# Designing a minibinder against an actinomycete serine/threonine phosphatase

The target was a serine/threonine protein phosphatase from Actinomycetes, possibly just one domain of it.

Target sequence: MSAPPPEGLPDPEDVFDHLRREDGEHVGYIEMSADGRFIPYDRLWVRRSEAMELDEAEAVLDAIGLRLLAEDWLLEEDDLQTGEASWTRVRIREIHRDRVIVARAMEDLSATNIAKSVDLIGAIELPLPTTRLRSAS

The site spanned strands and neighbouring helices and loops, combining hydrophobic side chains, acidic groups and exposed backbone.

Starting minibinder, 63 residues: RDALEEALYRLQRSFRRFVKRFRASGGFTKESKKLFKERYKAYKEQFRELRRELREARREERQ

Predicted starting complex, target first:
Amino acid sequence: MSAPPPEGLPDPEDVFDHLRREDGEHVGYIEMSADGRFIPYDRLWVRRSEAMELDEAEAVLDAIGLRLLAEDWLLEEDDLQTGEASWTRVRIREIHRDRVIVARAMEDLSATNIAKSVDLIGAIELPLPTTRLRSAS
Amino acid sequence: RDALEEALYRLQRSFRRFVKRFRASGGFTKESKKLFKERYKAYKEQFRELRRELREARREERQ
């Protein structure tokens, strides 16, 4: 039986932010591995490659860029009545170091205008890293 | 403008040489990781500053 561990973030002492050269946007993180190589992580803290040279790790993250914000994602929701996973199409609204905020594509805007206690209807905050998001493509 | 472009080239070259020496030292220690992070951060800040100055110099030439 193989059970990938639900792991937290790399040691902060081993990680630095990668800012894209063209515009200074924060497009990911790079971990310095013990063997002198570098491991690229995207803004969702997903490892994007094996350990590699620094310029290669930077290129990987530059190519991904901020496309995460332009993509559709599938959010896992519990269906307690059937016991099966339910996957809802969402878009990423905000990415922070330790969390991501997603929203359903079919959100009712008129309800948002009337909301009393919630700024965004259908917005869901997830801690990072998360296993509840996967690419819709 | 020529001076700014040369400064940017020299900054990038200097950083690449640092990375080469750092890699050749045989591995990361806690101390060497700290040094690398500080140097990388400084490089990125300097790079952004020079890029900003170059953009301003180019804009002023068009006025």

The binder's first helix lay against target L54, its loop reached target M32 and F38, and its second helix ran from target E13 past F16 to R21.

All structures and changes in binding described here were computed by a model assessing predicted interfaces, and none was measured. Each candidate carried a swap made on the working design, the best one up to that point.

## 1. F to M at position 28

In the binder's loop, F28 rested on target M32, S33, G36 and F38 and shared a backbone hydrogen bond with A34. The methionine candidate ranked lower and was dropped. It had no reliable pose, but a flexible chain may have covered this patch less well than a flat ring.

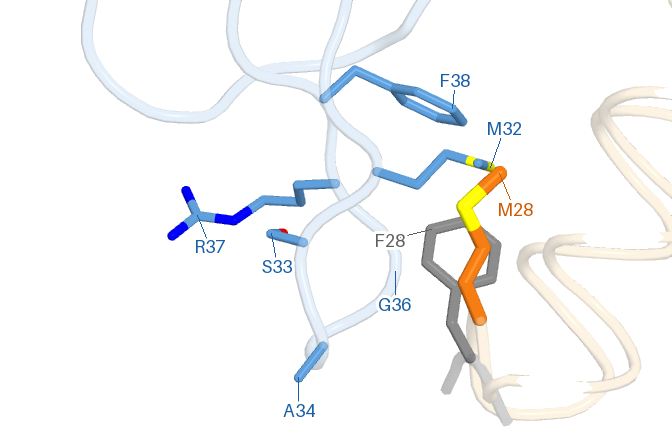
F to M at position 28, with the old side chain gray, the new one orange, and target residues including M32 and F38 blue. Here and below, any dashes link polar atoms that lie close in one sampled model; some don't hold up in repeat predictions, and the text doesn't count them.

## 2. K to I at position 44

K44, on the binder's second helix, formed a salt bridge with target E58 and a hydrogen bond to the L19 backbone. With isoleucine, the modelled interface deteriorated. The binder's placement was uncertain, though a hydrocarbon side chain could supply neither polar interaction, a plausible cost.

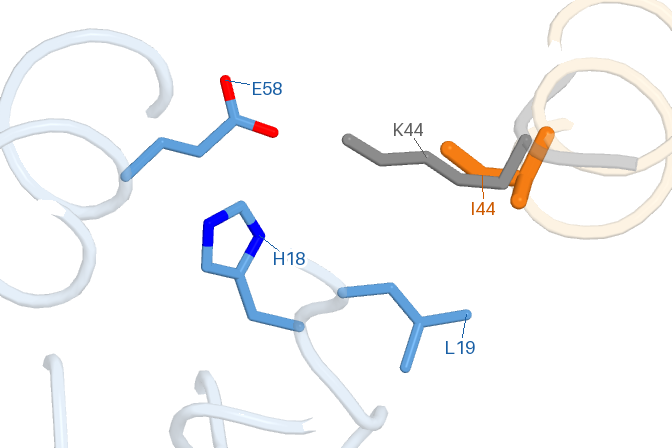
K to I at position 44, with target H18, L19 and E58.

## 3. K to R at position 44

Arginine replaced the same lysine, the partner of target L19 and E58. This candidate was inferior by the score. No dependable pose emerged, but the result suggested that positive charge alone was insufficient here.

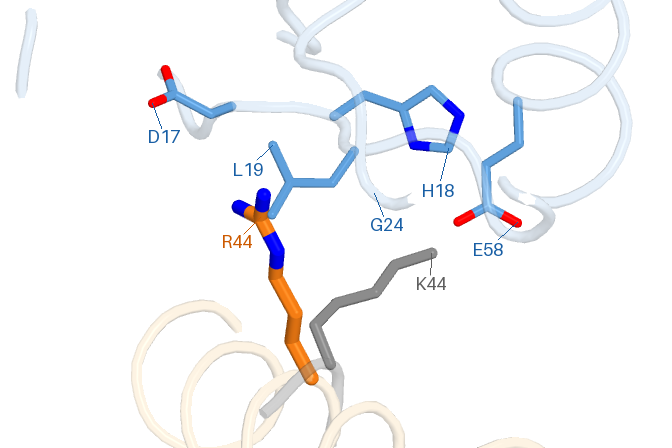
K to R at position 44, near target D17, L19 and E58.

## 4. V to L at position 19

On the first helix, binder V19 leaned against target L54. Leucine made the design less likely to bind, by the model. Its contacts could not be assigned with confidence; the longer side chain may have fitted poorly.

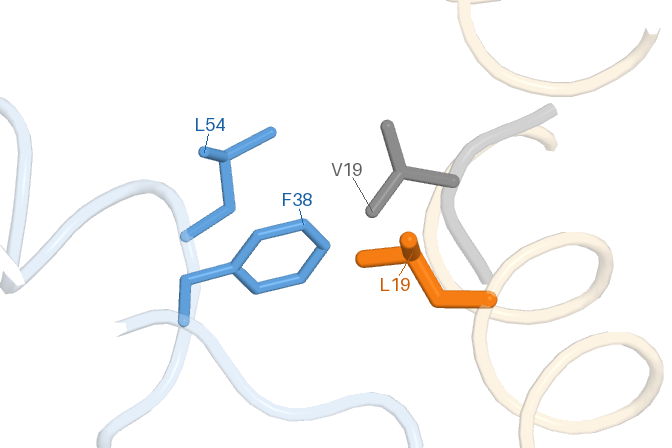
V to L at position 19, beside target F38 and L54.

## 5. K to F at position 30

Binder K30, early in the second helix, made a salt bridge with target E13. The phenylalanine candidate ranked lower, leaving the starting sequence as the working design. The pose was unresolved, but a nonpolar ring probably suited this acidic edge less well than lysine.

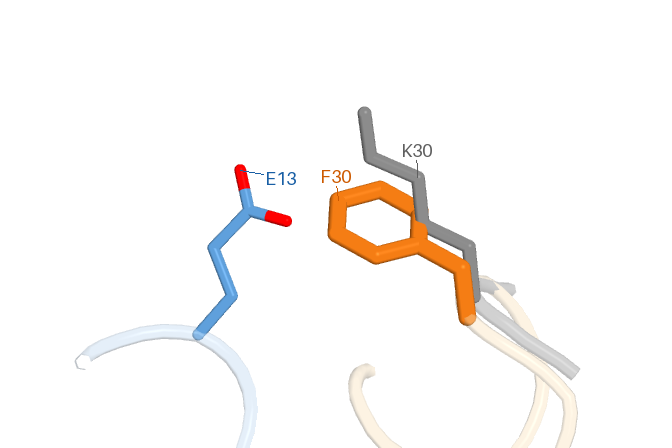
K to F at position 30, with target E13.

## 6. K to Q at position 44

This swap put glutamine where binder K44 had linked target E58 and the L19 backbone. The modelled interface improved, and the candidate became the working design. Q44 lay against target L19 and hydrogen-bonded to the backbones of D17 and L19, while binder R23 stopped packing against target G36. An amide can both donate and accept hydrogen bonds, which may have matched exposed backbone better than lysine, arginine or isoleucine did.

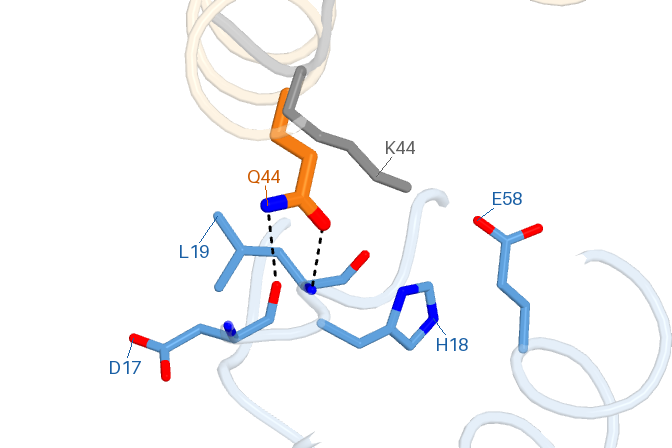
K to Q at position 44, with target D17, H18, L19 and E58.

## 7. F to W at position 36

F36, on the binder's second helix, sat in the hydrophobic patch of target F16, M32 and F38. The tryptophan candidate was expected to be a much weaker binder. It could not be placed reliably, perhaps because the larger ring crowded the patch.

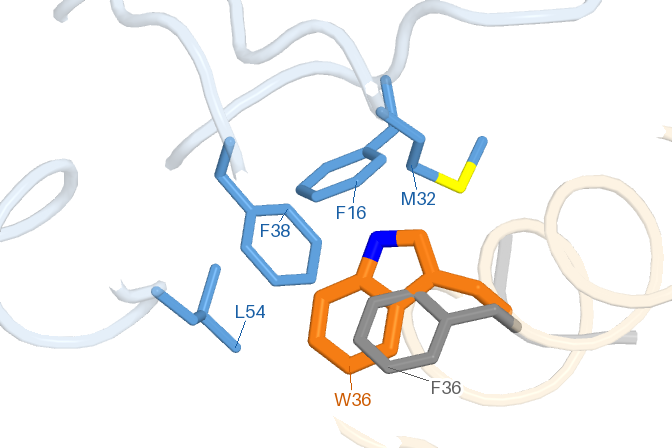
F to W at position 36, among target F16, M32, F38 and L54.

## 8. R to Y at position 51

Farther along that helix, binder R51 touched target E22 and hydrogen-bonded to the R21 backbone. Tyrosine left the ranking about level and was not kept. Y51 retained only the E22 contact, and binder V19 lost touch with target L54, suggesting that neither lost interaction was essential.

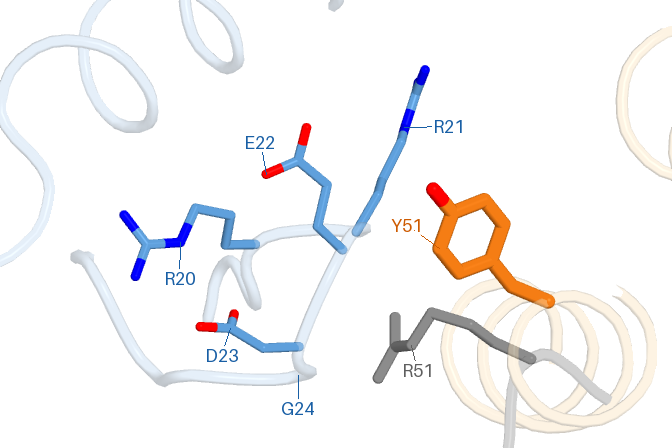
R to Y at position 51, along the target loop from R20 to G24.

## 9. R to H at position 48

Binder R48, also on the second helix, had no consistent partner on the target. With histidine the candidate ranked far higher and took over as the working design. H48 nestled against target L19, R21 and G24 and hydrogen-bonded to the R20 backbone. Its compact polar ring probably fitted this turn in a way that long, flexible arginine could not.

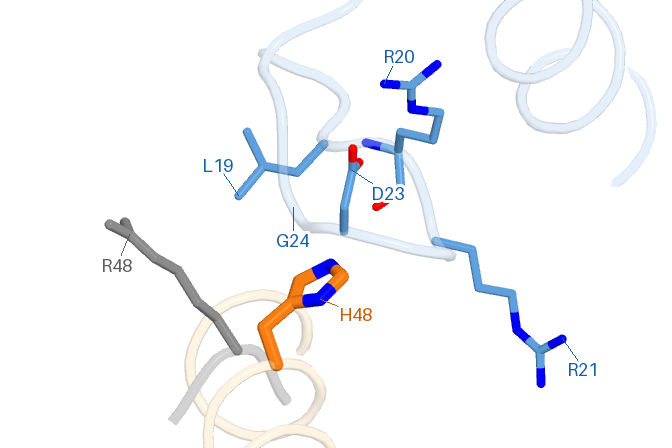
R to H at position 48, with target L19, R20, R21 and G24.

## 10. Y to Q at position 40

On the second helix, binder Y40 contacted target F16, L54 and E58, with hydrogen bonds to H18 and E58. The glutamine candidate was roughly equivalent by the score, so tyrosine stayed. The binder adopted a different pose, in which Q40 hydrogen-bonded to target E53 and the G36 backbone. The tie therefore said little about whether tyrosine was dispensable in the original arrangement.

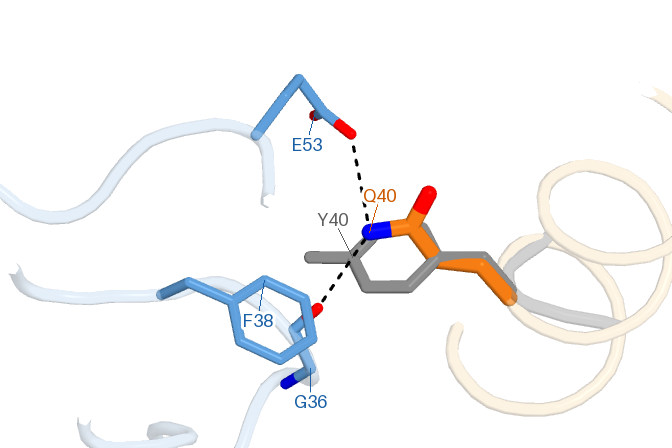
Y to Q at position 40, with target G36, F38 and E53.

## 11. A to E at position 24

Binder A24, late in the first helix, made no lasting target contact. Swapping in glutamate left the modelled interface essentially unchanged, and alanine was retained. E24 found no regular partner either, which probably explained the indifference.

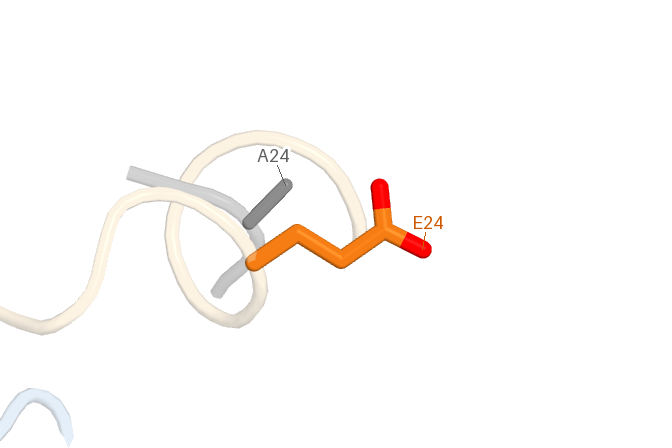
A to E at position 24, with no target residue near enough to draw.

## 12. K to H at position 33

From the second helix, binder K33 lay across target D14 and M32 and formed a salt bridge with D14. Histidine made binding far less likely, by the model. No trustworthy pose was available, but a shorter, mostly neutral side chain would presumably have lost the charge pairing.

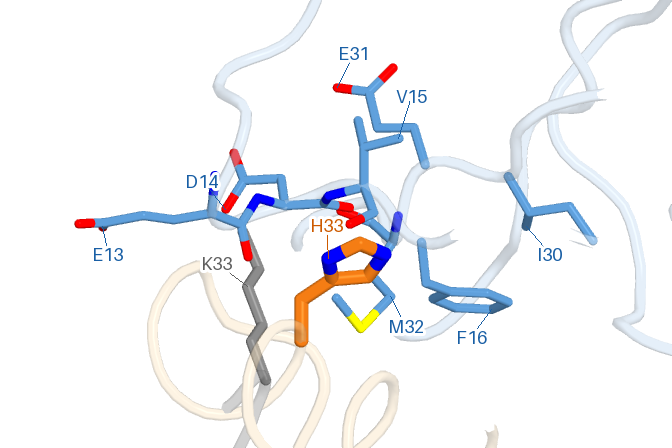
K to H at position 33, near target E13, D14 and M32.

## 13. K to D at position 33

Aspartate was next to replace the lysine beside target D14 and M32. The modelled interface deteriorated sharply, and K33 remained. The geometry was uncertain, but both swaps here were consistent with a need for lysine's reach and positive charge, and aspartate may also have repelled D14.

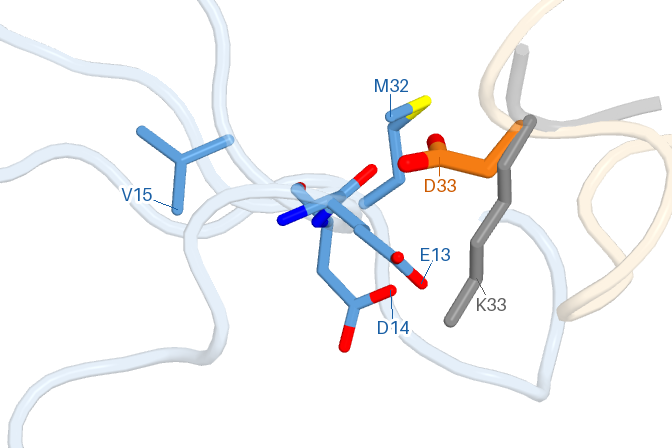
K to D at position 33, with target E13, D14, V15 and M32.

## 14. G to Y at position 26

G26 sat in the binder's loop without persistent target contacts. The tyrosine candidate was far inferior by the score and was discarded. Y26 gained no stable partner, and the pose shifted: binder F28 lost its backbone hydrogen bond with target A34, while binder K37 lost its bond to the target P12 backbone and its packing against V15. Glycine may have allowed a loop shape that tyrosine disfavored.

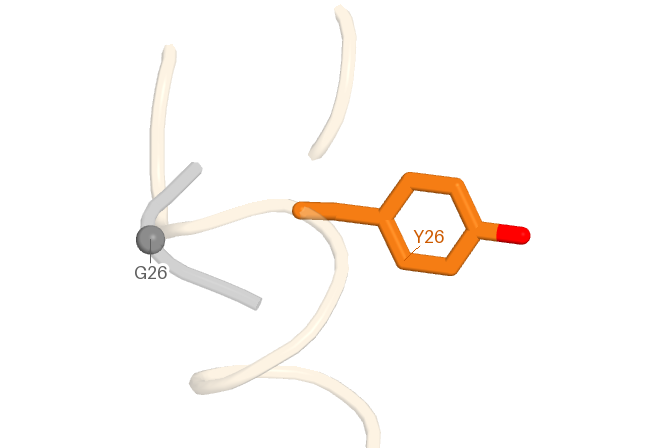
G to Y at position 26, with no target residue within drawing range.

## 15. R to H at position 23

On the first helix, binder R23 formed a salt bridge with target E53. The histidine candidate was about as likely to bind, by the model, and was not adopted. H23 hydrogen-bonded to E53, so one polar interaction apparently stood in for another.

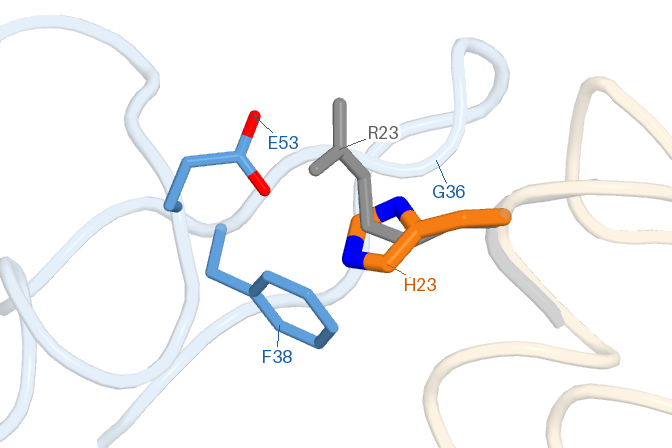
R to H at position 23, with target G36, F38 and E53.

## 16. G to D at position 27

Binder G27, in the loop, only grazed target A34, D35 and G36. The aspartate candidate was expected to be a stronger binder and became the working design. D27 itself held no consistent target contact. Binder F28 gained packing against target D35 but lost M32, F38 and its backbone bond with A34, while binder K30 gained salt bridges to target D11 and D14. The benefit was probably indirect, arising from a rearranged loop.

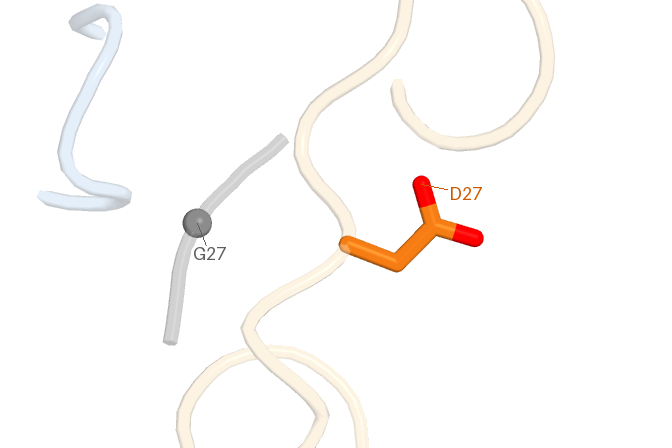
G to D at position 27, with no target residue close enough to show.

## 17. Q to W at position 12

Binder Q12, on the first helix, just brushed target R21. Tryptophan ranked about the same and was not carried forward. W12 likewise only skimmed R21. Elsewhere, binder R16 gained a salt bridge with target E58 and binder F15 came away from target L54, changes that may have offset each other.

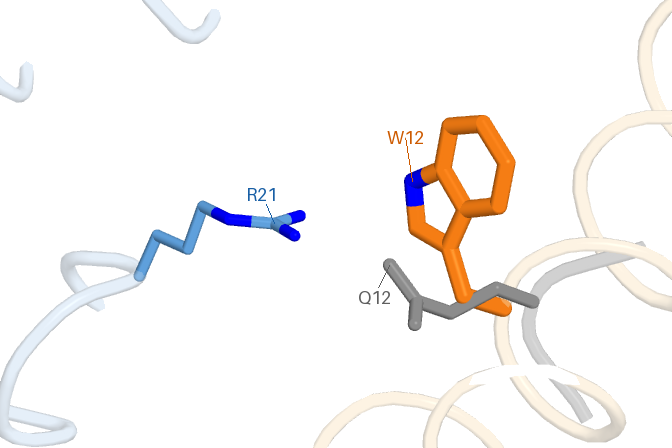
Q to W at position 12, with target R21.

## 18. Y to I at position 43

Binder Y43, on the second helix, made only glancing contact with target R21. With isoleucine the candidate ranked far lower and was set aside. I43 had no regular target partner, and binder H48 lost its packing against target L19 and R21 and its hydrogen bond to R20. Tyrosine may have supported the geometry that held H48 in place.

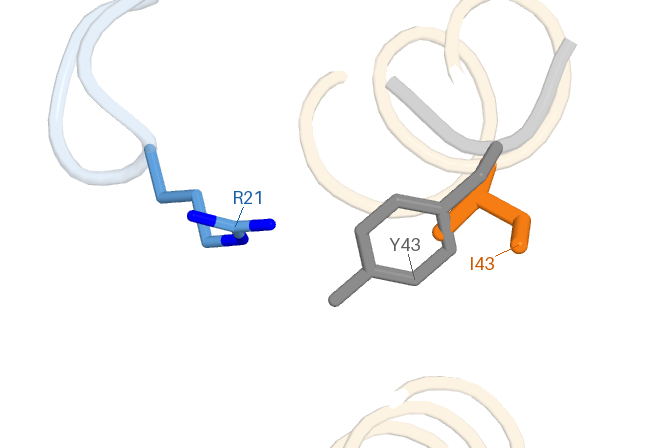
Y to I at position 43, with target R21.

## The final design

The best design was candidate 16, which combined K to Q at position 44, R to H at position 48 and G to D at position 27. It ranked far higher than the start, and its interface was predicted with confidence.

Final sequence: RDALEEALYRLQRSFRRFVKRFRASGDFTKESKKLFKERYKAYQEQFHELRRELREARREERQ

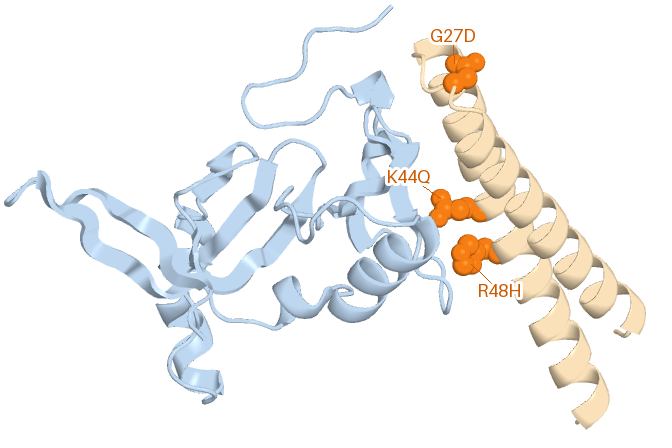
The final complex, with the target pale blue, the binder pale orange and side chains that differ from the start as orange spheres.

## What the predictions favored

The binder's second helix carried most of the modelled interface. Binder F36 covered target F16, M32 and F38, with binder K37 and Y40 adding packing and hydrogen bonds alongside. Toward the acidic edge, the predictions favored lysines at binder positions 30 and 33. Against the target backbone from D17 to R20, they favored largely neutral hydrogen-bonding groups: glutamine at 44 and, especially, histidine at 48. On the first helix, binder F15 and V19 covered target L54, and either arginine or histidine at 23 served as a partner for target E53.

Residues with little direct contact also mattered, with the model preferring binder G26, D27 and Y43. The swaps to avoid, by these predictions, were larger hydrophobic side chains at 19 and 36, methionine for F28, isoleucine or arginine at 44, loss of positive charge at 30 or 33, a bulky ring at 26, and isoleucine for Y43.